User: How does a small protein grip a surface where greasy side chains and exposed strand backbone lie among lysines and acids? My target is the copper chaperone PCu(A)C from Pedobacter, possibly just one domain of it, and I have a 94-residue minibinder.

Target: MMKKFFLTVVFILTSGWAYSQQTKRTIDYQYFRNENSYYAYELFKNNDAEKNNQLMINFSVNVNYKKVDKIYIKSKDIEFKMKFKEREETVKTDNPEQKFFPIIFNGDDLVAMKLPCETQIIFKLDNGLQYTLPLNNCNIIEFMKKN

Starting binder: GPKIDEAEAKEYIGDIDVALKYLVGEVKAARPDLKEALDDLEEALKDFPDFKKRVKKIKKIFKKYLKTGDKKYLQEIHDLVDELEDDIKAKAAQ

Model: It has to cover the nonpolar patches without stranding charges away from water. Here the binder's first and fourth helices meet the target's strand around Phe80 and its helix around Met113. Every structure and binding outcome that follows is computed, with nothing measured. Each mutant is compared with the parent sequence, meaning the best binder so far.

User: Binder Asp17 rests on target Lys83 near Asp109, binder Tyr22 lies on target Ala112, and binder Asp82 forms salt bridges with target Lys70 and Lys81. Which direction does predicted binding move with D17F, Y22F and D82E?

Model: Sharply downward, with no reliable binding arrangement. Losing an acid near the target's lysines may hurt, but the three mutations can't be separated.

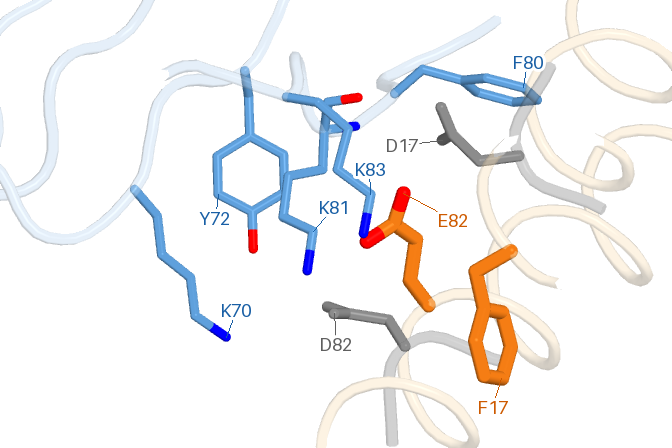
D82E and D17F on the parent's pose near target Lys70, Lys81 and Lys83, with old side chains gray, new ones orange and target residues blue. The close-ups each come from a single predicted structure, whose polar contacts are dashed; some don't hold up in repeat predictions, and the text doesn't count them.

User: Val27, in a binder loop, only grazes target Ala112. What happens with V27Y?

Model: Predicted binding improves. Tyrosine lies against target Ala112 and Lys114, probably because its ring reaches surface that valine cannot. V27Y joins the parent sequence.

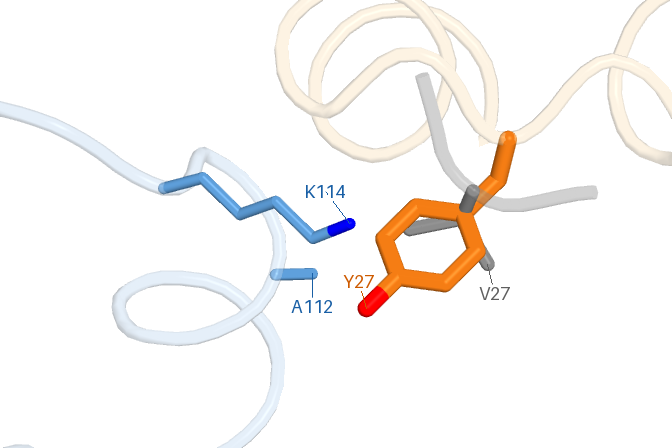
V27Y beside target Ala112 and Lys114.

User: Binder Lys71 has no lasting contact. Binder Gln75 touches target Glu79 and Phe80, hydrogen-bonding to Glu79's backbone, while binder Asp82 engages target Lys70, Tyr72 and Lys81. Do K71R, Q75R and D82N tend to improve or spoil binding?

Model: They spoil it badly in the prediction, leaving no credible complex. Asparagine cannot form Asp82's salt bridges, though either arginine could also contribute.

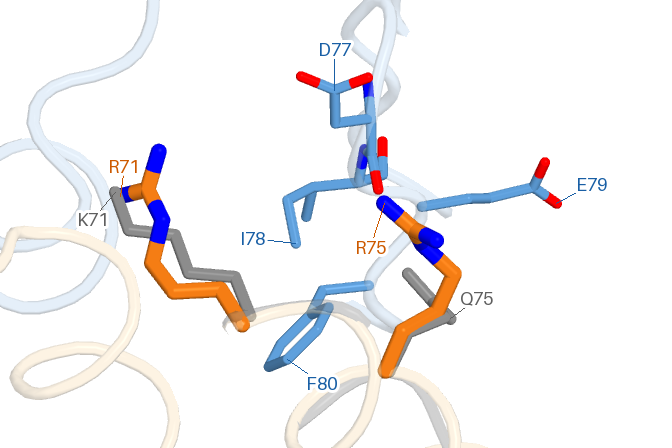
Q75R and K71R on the parent's pose near target Asp77 through Phe80.

User: Binder Ile13 just brushes target Lys83. Does I13W compromise recognition?

Model: Yes, predicted recognition suffers greatly. Tryptophan finds no lasting contact, the binder shifts, and its Gln75 stops packing against target Glu79. Direct contacts don't explain so large a loss.

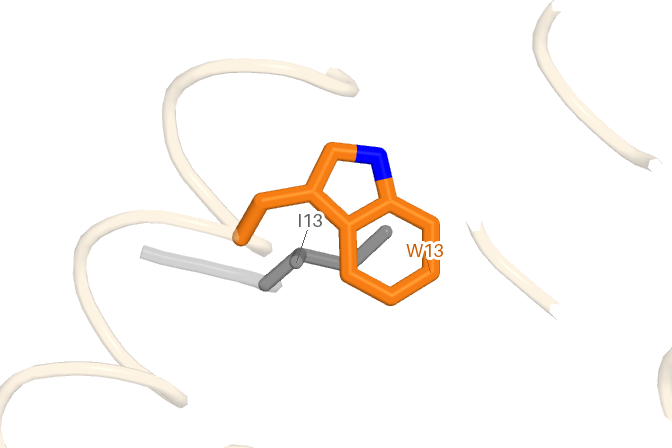
I13W with the old binder laid onto the new pose, and no target residue close enough to draw.

User: Binder Tyr22 lies on target Ala112. Which way does binding move with Y22W?

Model: Nowhere; the prediction stays about flat. Tryptophan keeps that contact and hydrogen-bonds to target Asp109, which binder Val18 now touches too. Either ring seems adequate, and the parent sequence keeps tyrosine.

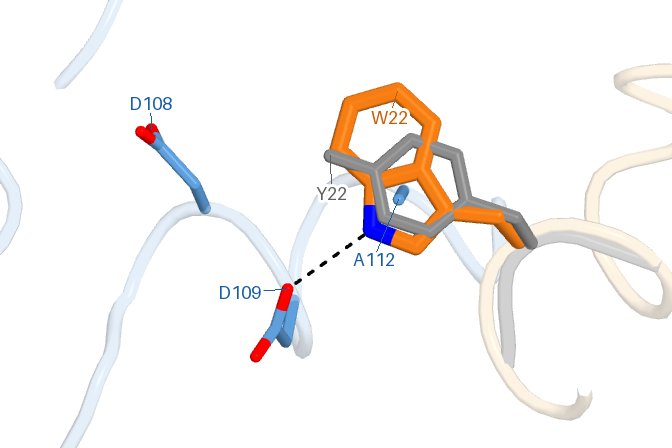
Y22W near target Asp108, Asp109 and Ala112.

User: Binder Tyr27 covers target Ala112 and Lys114. What happens if we go with Y27L?

Model: Predicted binding gets far weaker, with no dependable placement. Leucine may fit this surface worse than a flat ring, but valine was tolerated, so lost contacts aren't the whole explanation.

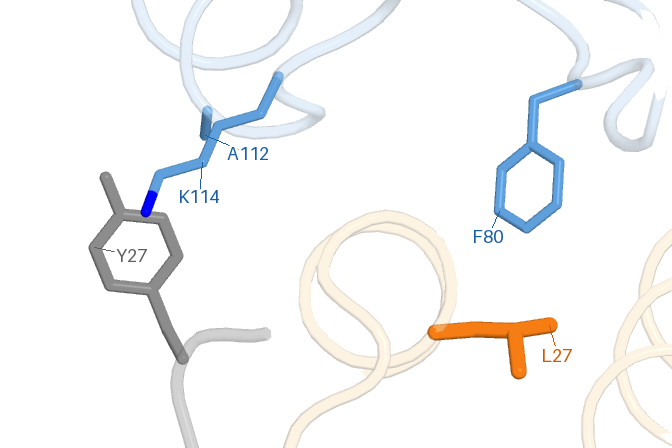
Y27L on the parent's pose near target Phe80, Ala112 and Lys114.

User: Binder Asp86 forms a salt bridge with target Lys70. Does D86M help or harm?

Model: It is predicted to harm binding. Methionine hardly reaches Lys70, and other contacts slip, including binder Gly25's backbone hydrogen bond to target Lys114. The charge pair probably helps seat the binder.

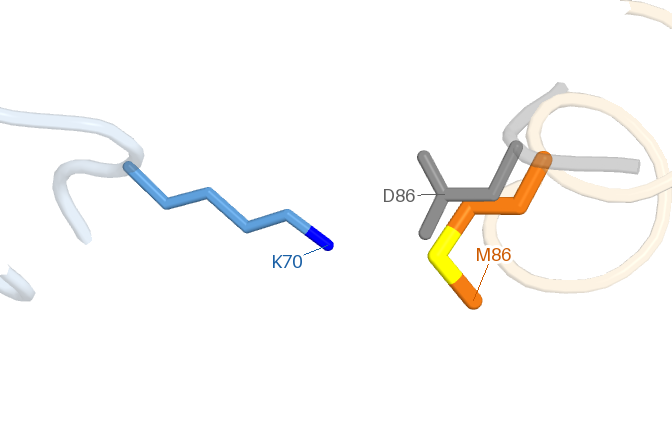
D86M beside target Lys70.

User: Binder His78 sits against target Phe80 and Lys81 and hydrogen-bonds to Lys81's backbone. Does H78R compromise recognition?

Model: Yes, severely, with no convincing complex predicted. A long, positive side chain probably suits this spot beside a lysine poorly.

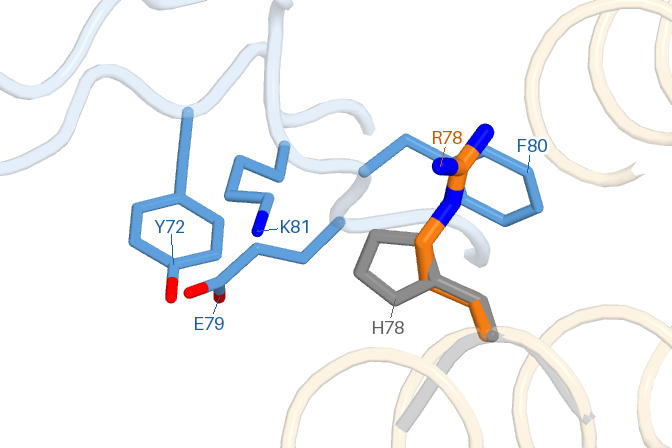
H78R on the parent's pose near target Tyr72, Glu79, Phe80 and Lys81.

User: Binder Gln75 and His78 both hydrogen-bond to the target strand, while binder Lys71 stays clear. Where does binding go with K71H, Q75D and H78N?

Model: Steeply downward in the prediction, which finds no settled arrangement. Aspartate could repel target Glu79 and asparagine lacks histidine's ring, but neither effect is isolated.

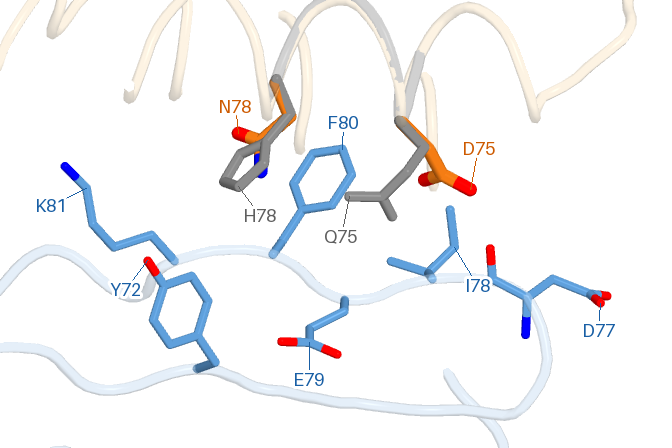
Q75D and H78N on the parent's pose near target Tyr72 and Asp77 through Lys81.

User: Binder Lys21 touches target Phe80 and Met113 and, like binder His78, bonds to target Lys81's backbone. Binder Gly25 bonds through its backbone to target Lys114. What happens with K21H, G25L and H78K?

Model: Predicted binding becomes much weaker, and the binder has no reliable position. Leucine may crowd glycine's close approach, and lysine may repeat arginine's trouble at 78; the blame can't be divided.

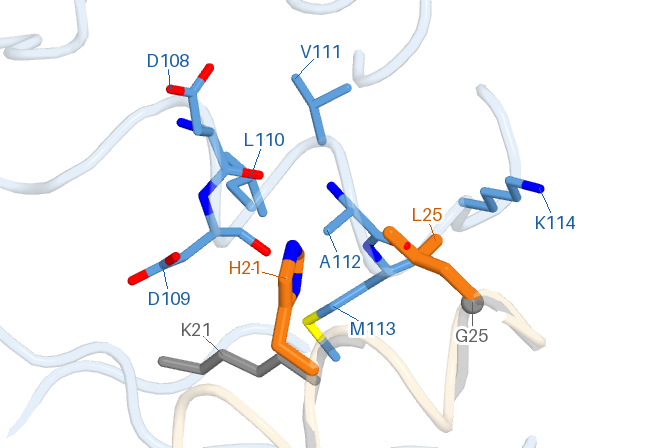
K21H and G25L on the parent's pose near target Asp108 through Lys114.

User: Binder Asp17, Lys21 and Tyr22 rest on target Lys83, the Phe80 and Met113 patch, and Ala112, respectively. Do D17E, K21E and Y22E improve or spoil binding?

Model: They are predicted to spoil it greatly. Binder Glu17 gains a salt bridge with target Lys83, but binder Glu21 leaves target Phe80 and sits by the like-charged Asp109. Binder Glu22 scarcely meets target Ala112, and the Gly25 bond disappears. Repulsion and lost packing plausibly outweigh the new pair.

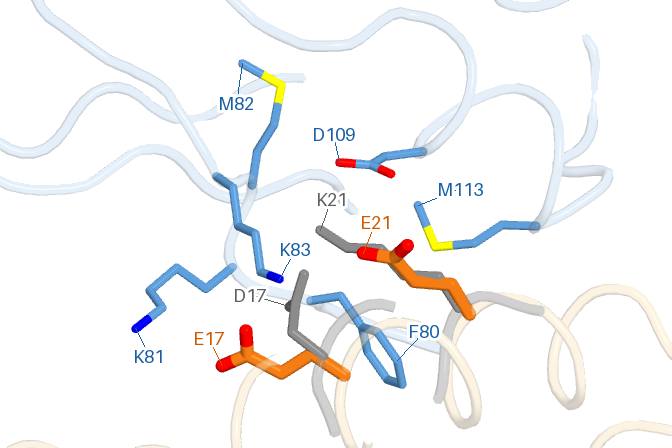
K21E and D17E near target Phe80, Lys83, Asp109 and Met113.

User: Binder Lys21 lies on that patch, binder Glu85 pairs with target Lys81 and Lys83, and binder Asp86 with target Lys70. Do K21E, E85R and D86N compromise recognition?

Model: Yes, heavily; no trustworthy complex is predicted. Together they remove acids facing target lysines and add one near target Asp109, a likely charge mismatch.

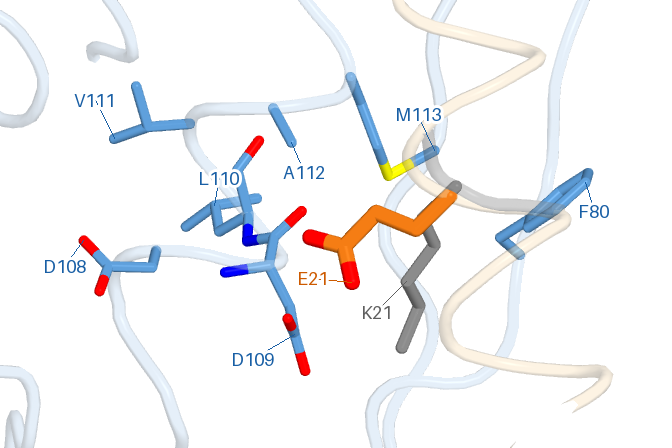
K21E on the parent's pose near target Phe80, Asp109 and Met113.

User: Binder Gly1 makes no lasting contact, while binder Lys21 and His78 both touch target Phe80 and bond to Lys81's backbone. Which direction does binding move with G1M, K21F and H78F?

Model: Upward, in the prediction. Binder Phe21 contacts target Ile73, Phe80, Lys81, Met82, Asp109 and Met113, and binder Phe78 covers target Tyr72 and Glu79 through Lys81. Binder Met1 stays clear, while binder Asp15 and Asp17 now pair with target Lys83 and Lys81, respectively. Burying nonpolar surface probably repays the lost hydrogen bonds, though no single mutation can be credited. All three enter the parent sequence.

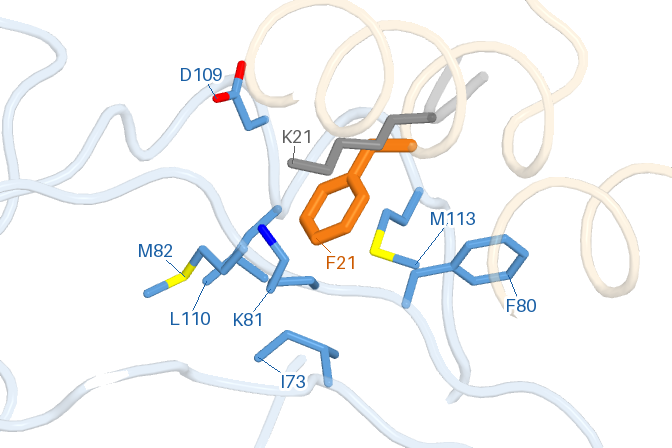
K21F among target Ile73, Phe80, Met82, Leu110 and Met113.

User: Binder Asp17 now has that salt bridge with target Lys81. What happens with D17K?

Model: Predicted binding gets far weaker, with no credible docking. Attraction presumably turns into repulsion.

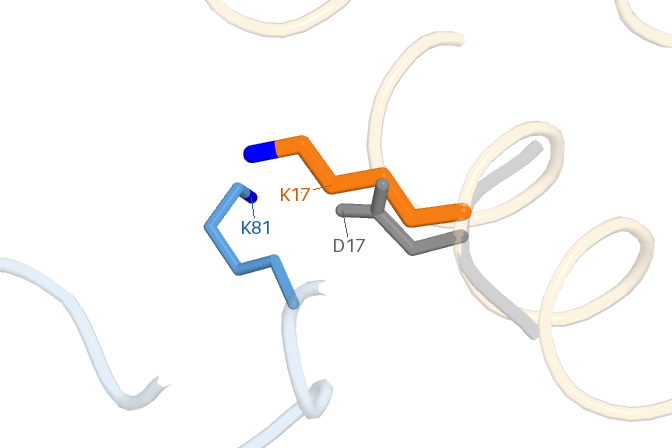
D17K on the parent's pose beside target Lys81.

User: Binder Phe78 spans target Tyr72, Glu79, Phe80 and Lys81. Does F78L tend to improve or spoil binding?

Model: It spoils predicted binding badly, leaving no dependable arrangement. Histidine and phenylalanine both serve here, suggesting that a flat ring matters more than greasiness alone.

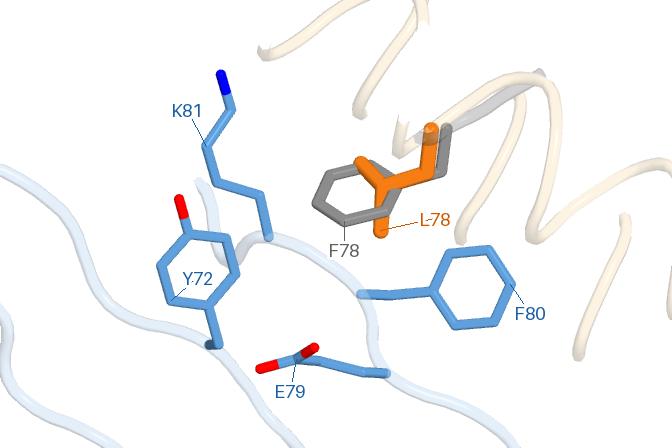
F78L near target Tyr72, Glu79, Phe80 and Lys81.

User: Binder Leu20 touches target Phe80, binder Phe21 fills the patch between target Ile73 and Met113, and binder Tyr27 covers target Ala112 and Lys114. Do L20F, F21W and Y27F compromise recognition?

Model: Yes, predicted recognition falls sharply. Binder Phe20 keeps its contact, and binder Trp21 gains target Leu110 and a bond to Lys81's backbone but loses Ile73. Binder Phe27 disengages, and binder Leu74 leaves target Phe80. Extra bulk may disturb the fit, or tyrosine's hydroxyl may matter; this mutant can't say which.

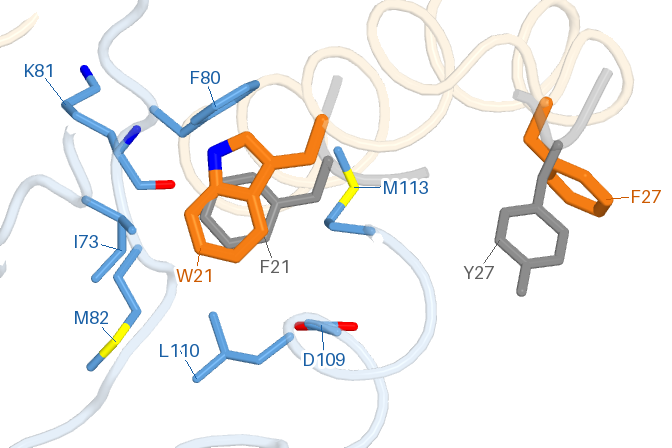
F21W and Y27F, with target Ile73, Phe80, Leu110 and Met113.

User: Which design is best overall, and what does this target want?

Model: The best carries G1M, K21F, V27Y and H78F, and is predicted to bind far better than the start.

Final binder: MPKIDEAEAKEYIGDIDVALFYLVGEYKAARPDLKEALDDLEEALKDFPDFKKRVKKIKKIFKKYLKTGDKKYLQEIFDLVDELEDDIKAKAAQ

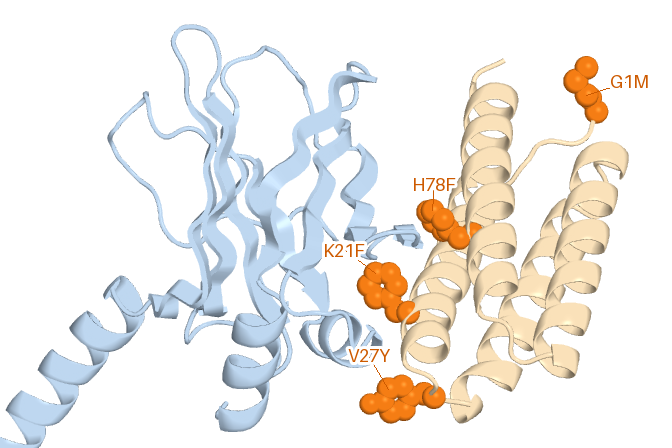
The final complex, with the target pale blue, the binder pale orange and changed side chains as orange spheres.

The predictions favor a nonpolar center around target Phe80, covered by binder Phe21 and Phe78, which arrived together, and flanked by Leu20, Val24 and Leu74. Toward target Ala112, they favor tyrosine at binder position 27 and accept tyrosine or tryptophan at 22. Binder Gly25 and Gln75 supply hydrogen bonds involving backbone, though neither is tested alone.

Around that center, they favor acids at binder positions 15, 17, 82, 85 and 86, facing target Lys70, Lys81 and Lys83, with the clearest evidence at 17 and 86. They disfavor lysine at 17, methionine at 86, arginine at 78, leucine at 27 or 78, tryptophan at 13 and, less certainly, an acid at 21 beside target Asp109.